# A nanobody interface on an Actinocatenispora N-acetyltransferase domain-containing protein

The surface covered by the nanobody was largely nonpolar: proline-rich loops surrounded a tryptophan and adjoined a patch of helix and strand, with a few charged residues nearby. It belonged to an N-acetyltransferase domain-containing protein from Actinocatenispora.

Target sequence: MISVRPVPPDDAALTTLGVADPPPWALCLLAERDGTAVGCCVLTGAPPGPPGVVELVRIDTLVVLPGVAGAERALLTAAERFAARLGASAVLLAEYRPGIEVAGYRPTDDGYRKPLPQR

Starting nanobody: QVQLVESGGGLVQAGGSLRLSCAASGYIESIIRMGWFRQAPGKEREGVAAMRLGNGNPLYADSVKGRFTISRDKGKNTVYLQMDSLKPEDTATYYCAALIPLSPFDYLMQWGQGTQVTVSS

In silico complex, binder last:
Amino acid sequence: MISVRPVPPDDAALTTLGVADPPPWALCLLAERDGTAVGCCVLTGAPPGPPGVVELVRIDTLVVLPGVAGAERALLTAAERFAARLGASAVLLAEYRPGIEVAGYRPTDDGYRKPLPQR
Amino acid sequence: QVQLVESGGGLVQAGGSLRLSCAASGYIESIIRMGWFRQAPGKEREGVAAMRLGNGNPLYADSVKGRFTISRDKGKNTVYLQMDSLKPEDTATYYCAALIPLSPFDYLMQWGQGTQVTVSS
């Protein structure tokens, strides 16, 4: 079973997965299987507040260890949920990943976007 | 409730230095990250520097690495931004910010009032 949780941007598991020096206000998610880190993602573009709408959350980095079924989907689902709670209208994935169309991402000029339900 | 009070902005020549301070008060135990954003006229607000209030390493925007240093006075829940080698493009309103978790995947950001930094050529 894959679980996903927020972690601080300096969490050692991120470095182990090859993510170093994320942007200062990045929100980071860690995917684990049986207590072992198997993937992570780095979210930017959505500091909660100030006045003004959080329009877009970017997934700047998405790392999954080879052969770990379900980890990428778990990270995307968690990132989308996190972005929706922050009030974002969409999530942007900068790089194509196989199967993202089934997850609701559509090509745009700046990558692949999935619209989120508005609150 | 958390309140943030900023100080230290001003006018400075290019190449000069300033030190910004931000003091947190209220329910400060709820804060997990503090640091700085800036916003220049006509530009989007951007993150500058942040640090976890545990024993985390500071993080910086690429544009300020090597020139700016965030630090913390543990006893007073104050963070500082030492800004060295200032450039005209650093001119902006600088905002202190604190990140507060409300629940899993639900965070609140508290903001200071902003302090102006103007770097003349």

All structures and binding effects described here were computed, not measured. Numbering is sequential along each chain and follows no antibody scheme. Every mutation was made in the nanobody, and each mutant was compared with its parent sequence, the best design at that point.

## The helical patch and proline-rich loops

The first mutant combined p.Ser103Arg and p.Tyr107Leu in CDR3, where Ser103 had no stable contact and Tyr107 rested against target Leu27 and Phe82. What the pair produced was much weaker predicted binding. No reliable pose emerged, so loss of the aromatic ring could not be separated from the added charge.

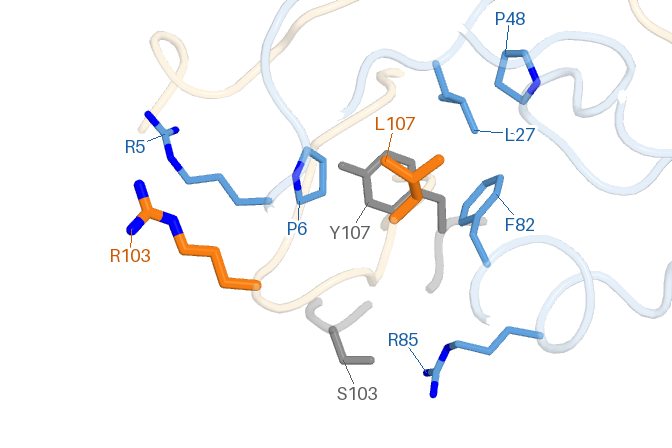
Mutations p.Tyr107Leu and p.Ser103Arg, with old side chains gray, new ones orange and target residues, including Leu27, Phe82 and Arg85, blue. The close-ups each come from a single predicted structure, whose polar contacts are dashed; some don't hold up in repeat predictions, and the text doesn't count them.

In p.Gly56Ile with p.Phe105Met, the CDR2 glycine had grazed target Asp10, while the CDR3 phenylalanine had covered target Pro6, Leu29, Ala78 and Phe82. The predicted consequence was roughly preserved binding, and the parent sequence was retained. Both new residues kept those contacts and binder Tyr107 gained target Pro6, suggesting that a flexible hydrophobic chain could replace the ring.

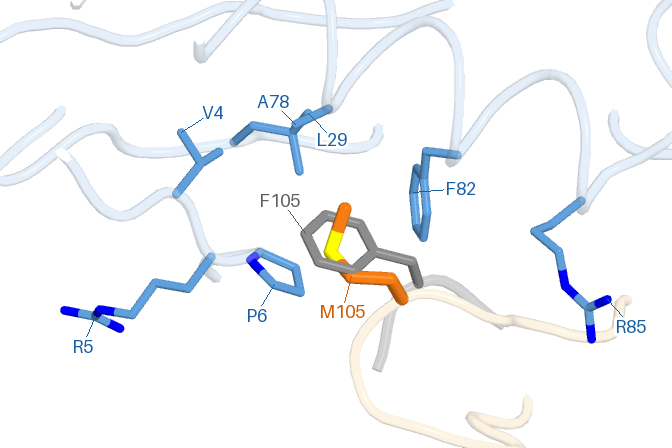
Mutation p.Phe105Met beside target Pro6, Leu29, Ala78 and Phe82.

Mutations p.Leu59Tyr and p.Asp106Asn altered a CDR2 leucine lying on target Pro9, Pro22 and Pro24, and a CDR3 aspartate paired with target Arg85. With both in place, the target was predicted to be engaged far worse than by the parent sequence. The complex could not be modelled confidently; crowded prolines and a neutralized salt bridge were both plausible causes.

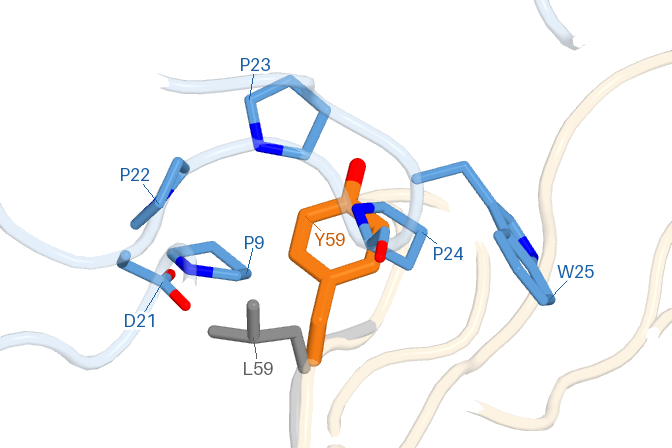
Mutation p.Leu59Tyr, overlaid on the parent pose, near target Pro9, Pro22 and Pro24.

Next came p.Pro104Glu and p.Phe105Trp in CDR3, replacing a proline without lasting contacts and the ring on target Pro6, Leu29, Ala78 and Phe82. They helped predicted binding, and both entered the parent sequence. Glu104 met target Pro6, while Trp105 exchanged Ala78 for Val4, Arg5 and Arg85. Binder Met109 gained a backbone hydrogen bond to target Pro48, although Tyr107 left target Leu27. The broader indole probably covered more surface, but its contribution was not isolated.

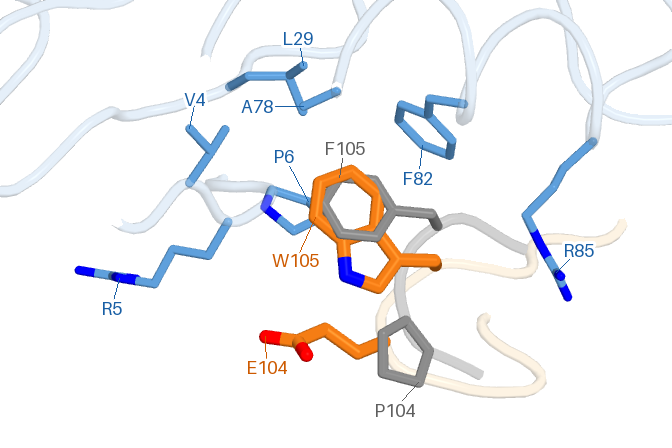
Mutations p.Phe105Trp and p.Pro104Glu beside target Val4, Arg5, Pro6, Phe82 and Arg85.

The mutations p.Leu59Pro and p.Tyr107Phe changed the leucine on the target prolines and the tyrosine that now touched target Pro48 and Phe82. Against the parent sequence, the mutant lost heavily on predicted binding. Pro59 retained only Pro24 and Phe107 only Phe82; binder Met109 lost target Pro48, although binder Trp111 gained a hydrogen bond there. Proline may have shortened the side chain's reach or strained the backbone.

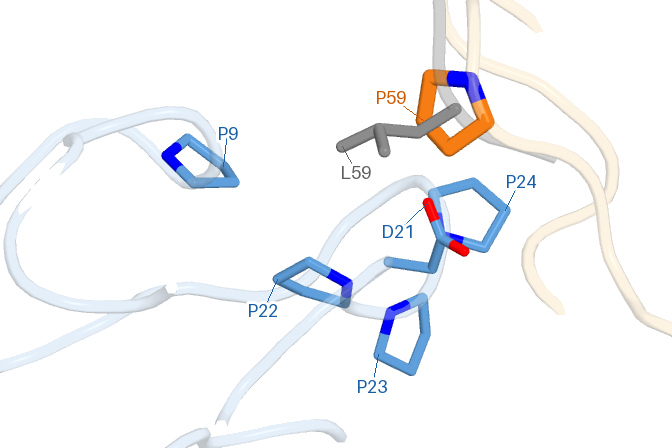
Mutation p.Leu59Pro near target Pro9, Pro22 and Pro24.

## Around target Trp25 and along CDR3

In p.Gly35Leu with p.Arg52Asn, the CDR1 glycine had brushed target Trp25, and the CDR2 arginine had lain against target Pro8 and formed a salt bridge with Asp10. What these mutations produced was far weaker computed binding. No dependable pose was found. Leucine might have crowded Trp25, and asparagine could not supply the lost charge.

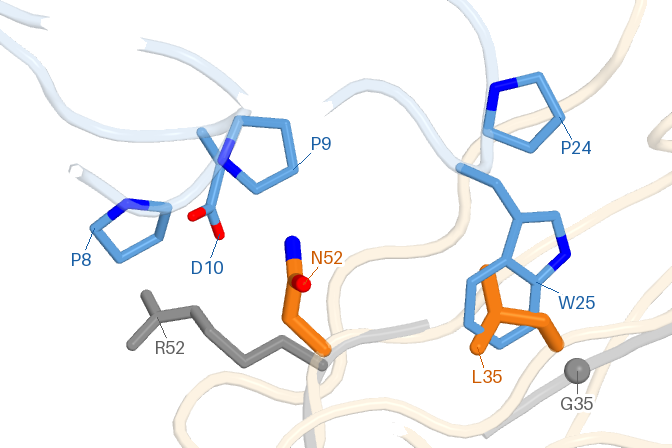
Mutations p.Arg52Asn and p.Gly35Leu, overlaid on the parent pose, near target Pro8, Asp10 and Trp25.

Within CDR3, p.Ala97Phe enlarged a residue touching target Trp25, while p.Trp105Val removed the indole spanning the helix and strand patch. The predicted consequence was greatly weakened binding. Placement of the nanobody became uncertain, possibly because one site was overfilled and the other underfilled.

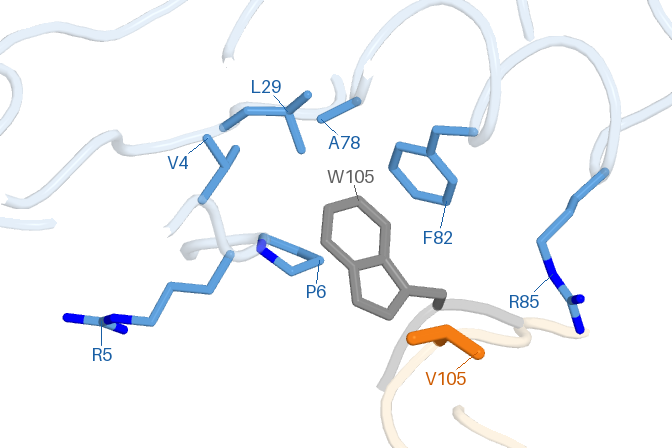
Mutation p.Trp105Val, overlaid on the parent pose, near target Pro6, Leu29 and Phe82.

Also in CDR3, p.Ile100Leu changed a residue with no persistent contact, and p.Met109Phe one touching target Trp25, Pro47 and Pro48. With these in place, modelled binding was about as good as for the parent sequence, which was kept. Leu100 remained uninvolved, while Phe109 and Tyr107 both reached target Leu27. This added packing may have offset the lost backbone hydrogen bond to Pro48.

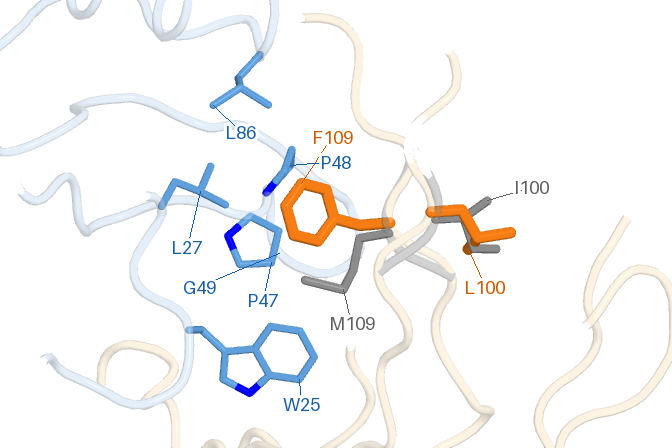
Mutations p.Met109Phe and p.Ile100Leu with target Trp25, Leu27, Pro47 and Pro48.

Another mutant joined p.Ala50Arg, at a CDR2 residue against target Pro24 and Trp25, with p.Trp105Asn, at the indole covering target Pro6, Leu29 and Phe82. It hurt predicted binding severely. No trustworthy arrangement was obtained, consistent with a bulky charge and a small amide being poorly suited to nonpolar sites.

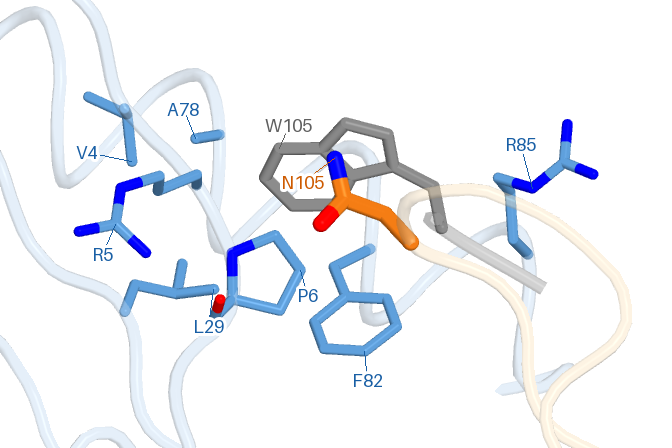
Mutation p.Trp105Asn, overlaid on the parent pose, near target Pro6, Leu29 and Phe82.

Mutations p.Gly56Tyr and p.Tyr107Phe replaced the glycine skimming target Asp10 and the tyrosine on target Pro48 and Phe82. Against the parent sequence, they likely tied on predicted binding and were not adopted. Tyr56 found no stable partner, Phe107 kept Phe82, and binder Met109 lost its backbone hydrogen bond. The hydroxyl thus appeared dispensable, implicating p.Leu59Pro in the earlier loss.

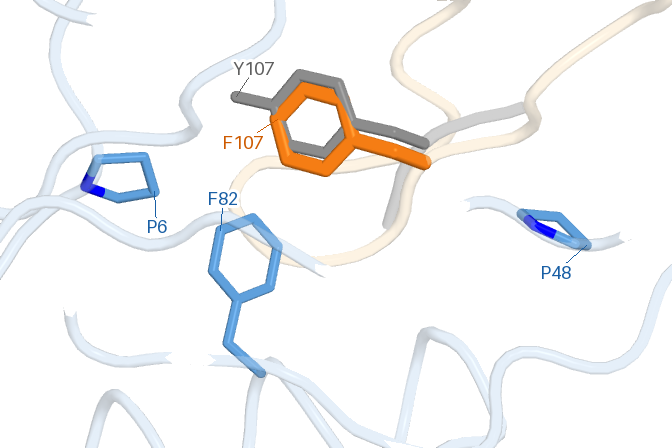
Mutation p.Tyr107Phe near target Pro6, Pro48 and Phe82.

## CDR1 and CDR2 at the target's Pro24–Ala26 loop

Binder Arg33, in CDR1, lay against target Pro9 and Trp25 and hydrogen-bonded to the backbone of Pro24 and Ala26. Mutation p.Arg33Met was paired with p.Gly56Asp, beside target Asp10. What they produced was weaker predicted binding. Met33 preserved the packing without the hydrogen bonds, and Asp56 made no lasting contact. The missing bonds, or repulsion between the aspartates, may have outweighed new contacts elsewhere.

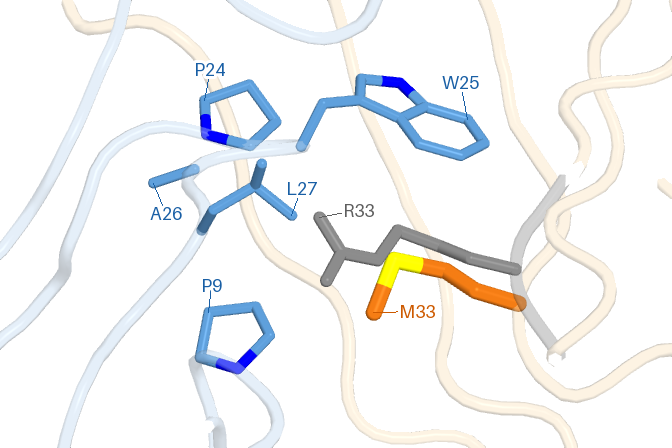
Mutation p.Arg33Met near target Pro9, Pro24, Trp25 and Ala26.

The pair p.Arg33Val and p.Arg52Tyr removed both that backbone-binding arginine and the one paired with target Asp10. The computed consequence was weakened binding. Val33 touched only target Trp25, while Tyr52 took over target Pro9 and the Ala26 backbone, and binder Asn55 hydrogen-bonded to Asp10. These replacements apparently compensated only in part.

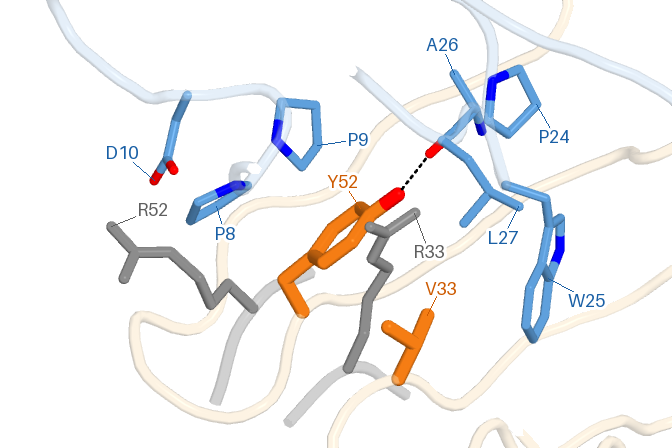
Mutations p.Arg33Val and p.Arg52Tyr near target Pro9, Asp10, Trp25 and Ala26.

Mutation p.Arg33Lys kept the charge facing the same loop, while p.Leu108Glu changed a CDR3 residue in glancing contact with target Pro48. With both in place, predicted engagement was far worse than for the parent sequence. Lys33 held target Pro24 and Trp25 but lost Pro9 and Ala26, and Glu108 had no stable partner. Lysine probably could not reproduce arginine's branched hydrogen bonding, although the glutamate may also have contributed.

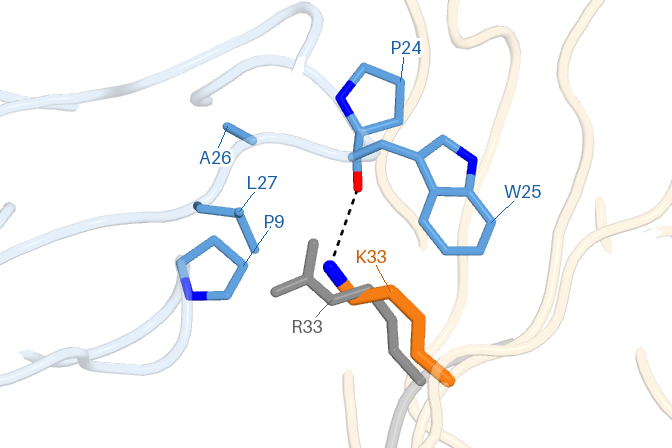
Mutation p.Arg33Lys near target Pro9, Pro24, Trp25 and Ala26.

The next pair, p.Ala50Val and p.Leu108Asn, altered the alanine against target Pro24 and Trp25 and the leucine near target Pro48. It hurt modelled binding greatly. Val50 kept its contacts and Asn108 made no steady ones, but binder Phe37 lost target Pro47, Asp106 its salt bridge and Met109 its backbone hydrogen bond. Valine may have displaced the nanobody, or a polar residue at 108 may have unsettled CDR3.

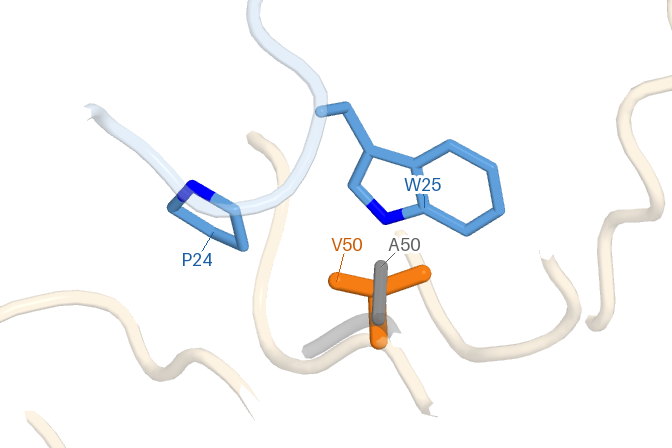
Mutation p.Ala50Val beside target Pro24 and Trp25.

## CDR3 between the target's loops and helix

Mutation p.Pro58Thr, at a CDR2 position without stable contacts, accompanied p.Met109Phe, at the methionine on target Trp25, Pro47 and Pro48. Against the parent sequence, this mutant won on predicted binding, and both mutations were carried forward. Phe109 contacted target Trp25, Leu27, Pro47 and Leu86. Thr58 stayed unengaged, but binder Asn55 and Asn57 hydrogen-bonded to target Asp10, and Trp111 to the target Pro48 backbone. Since p.Met109Phe had previously only tied, threonine may have helped by letting CDR2 settle differently.

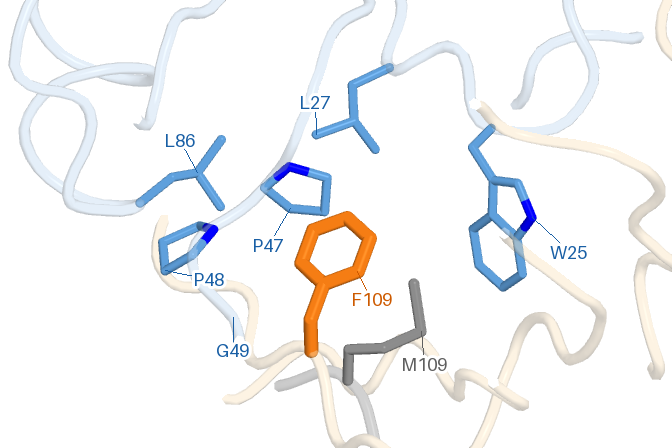
Mutation p.Met109Phe beside target Trp25, Leu27, Pro47 and Leu86.

Mutation p.Phe109Tyr added a hydroxyl to that ring, while p.Arg33Lys replaced the arginine contacting target Pro9, Trp25 and Ala26. What resulted was weaker predicted binding. Tyr109 lost target Leu27 and Leu86, and Lys33 again reached only Trp25 and the Pro24 backbone. The hydroxyl may have suited the leucines poorly, though either mutation could have been responsible.

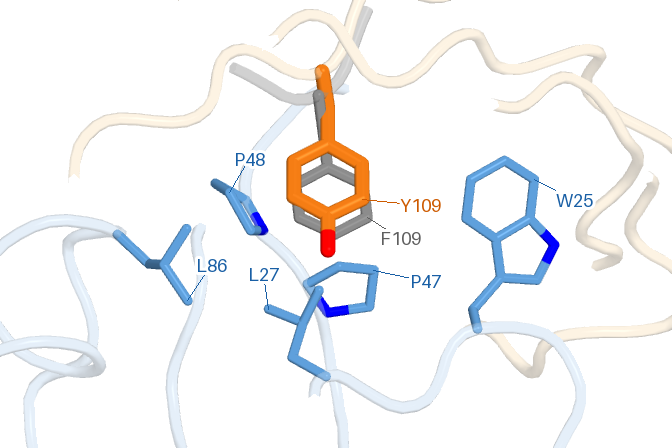
Mutation p.Phe109Tyr near target Trp25, Leu27, Pro47 and Leu86.

Mutations p.Glu104Trp and p.Tyr107Glu replaced CDR3 residues touching target Pro6 and Phe82, respectively. The predicted consequence was sharply weakened binding. Trp104 added target Arg5, but Glu107 left Phe82 and merely grazed Leu27, while binder Arg33, Trp105 and Phe109 lost target Ala26, Arg85 and Leu27, respectively. A carboxylate probably disrupted this hydrophobic cluster.

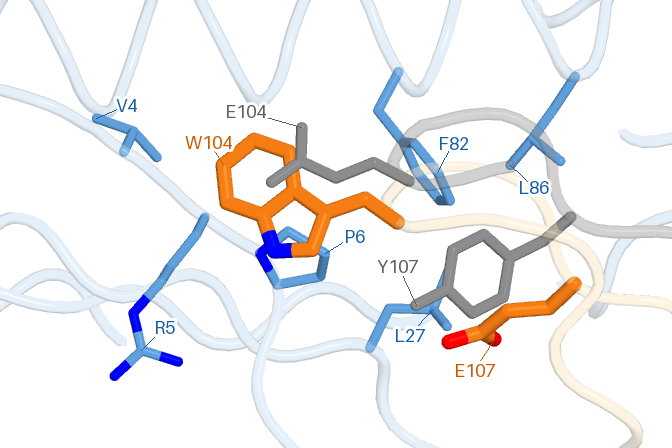
Mutations p.Glu104Trp and p.Tyr107Glu near target Arg5, Pro6, Leu27 and Phe82.

## The interface as a whole

The best design carried p.Pro58Thr, p.Pro104Glu, p.Phe105Trp and p.Met109Phe, and was predicted to bind far better than the starting nanobody.

Final sequence: QVQLVESGGGLVQAGGSLRLSCAASGYIESIIRMGWFRQAPGKEREGVAAMRLGNGNTLYADSVKGRFTISRDKGKNTVYLQMDSLKPEDTATYYCAALIPLSEWDYLFQWGQGTQVTVSS

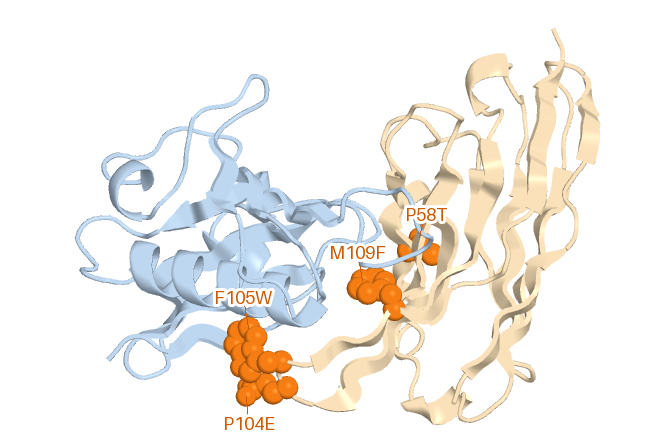
The final complex, with the target pale blue, the nanobody pale orange and side chains differing from the start as orange spheres.

The predictions favored large hydrophobic CDR3 side chains over the target's nonpolar surface: tryptophan at binder position 105, tyrosine or phenylalanine at 107, and phenylalanine at 109, accompanied by Glu104 and Thr58. Around target Trp25, they favored small binder residues at 35, 50 and 97, with Arg33 bonding to the loop backbone and Leu59 covering the prolines. Binder Arg52 and Asp106 supplied charges complementary to target Asp10 and Arg85.

Because mutations came in pairs, these preferences remained inferences. Position 56 tolerated bulky uncharged residues, whereas the predictions disfavored replacing Arg33 or Leu59, enlarging the small residues near target Trp25, removing the salt bridges, or placing small residues at 105, nonaromatic ones at 107 or polar ones at 108.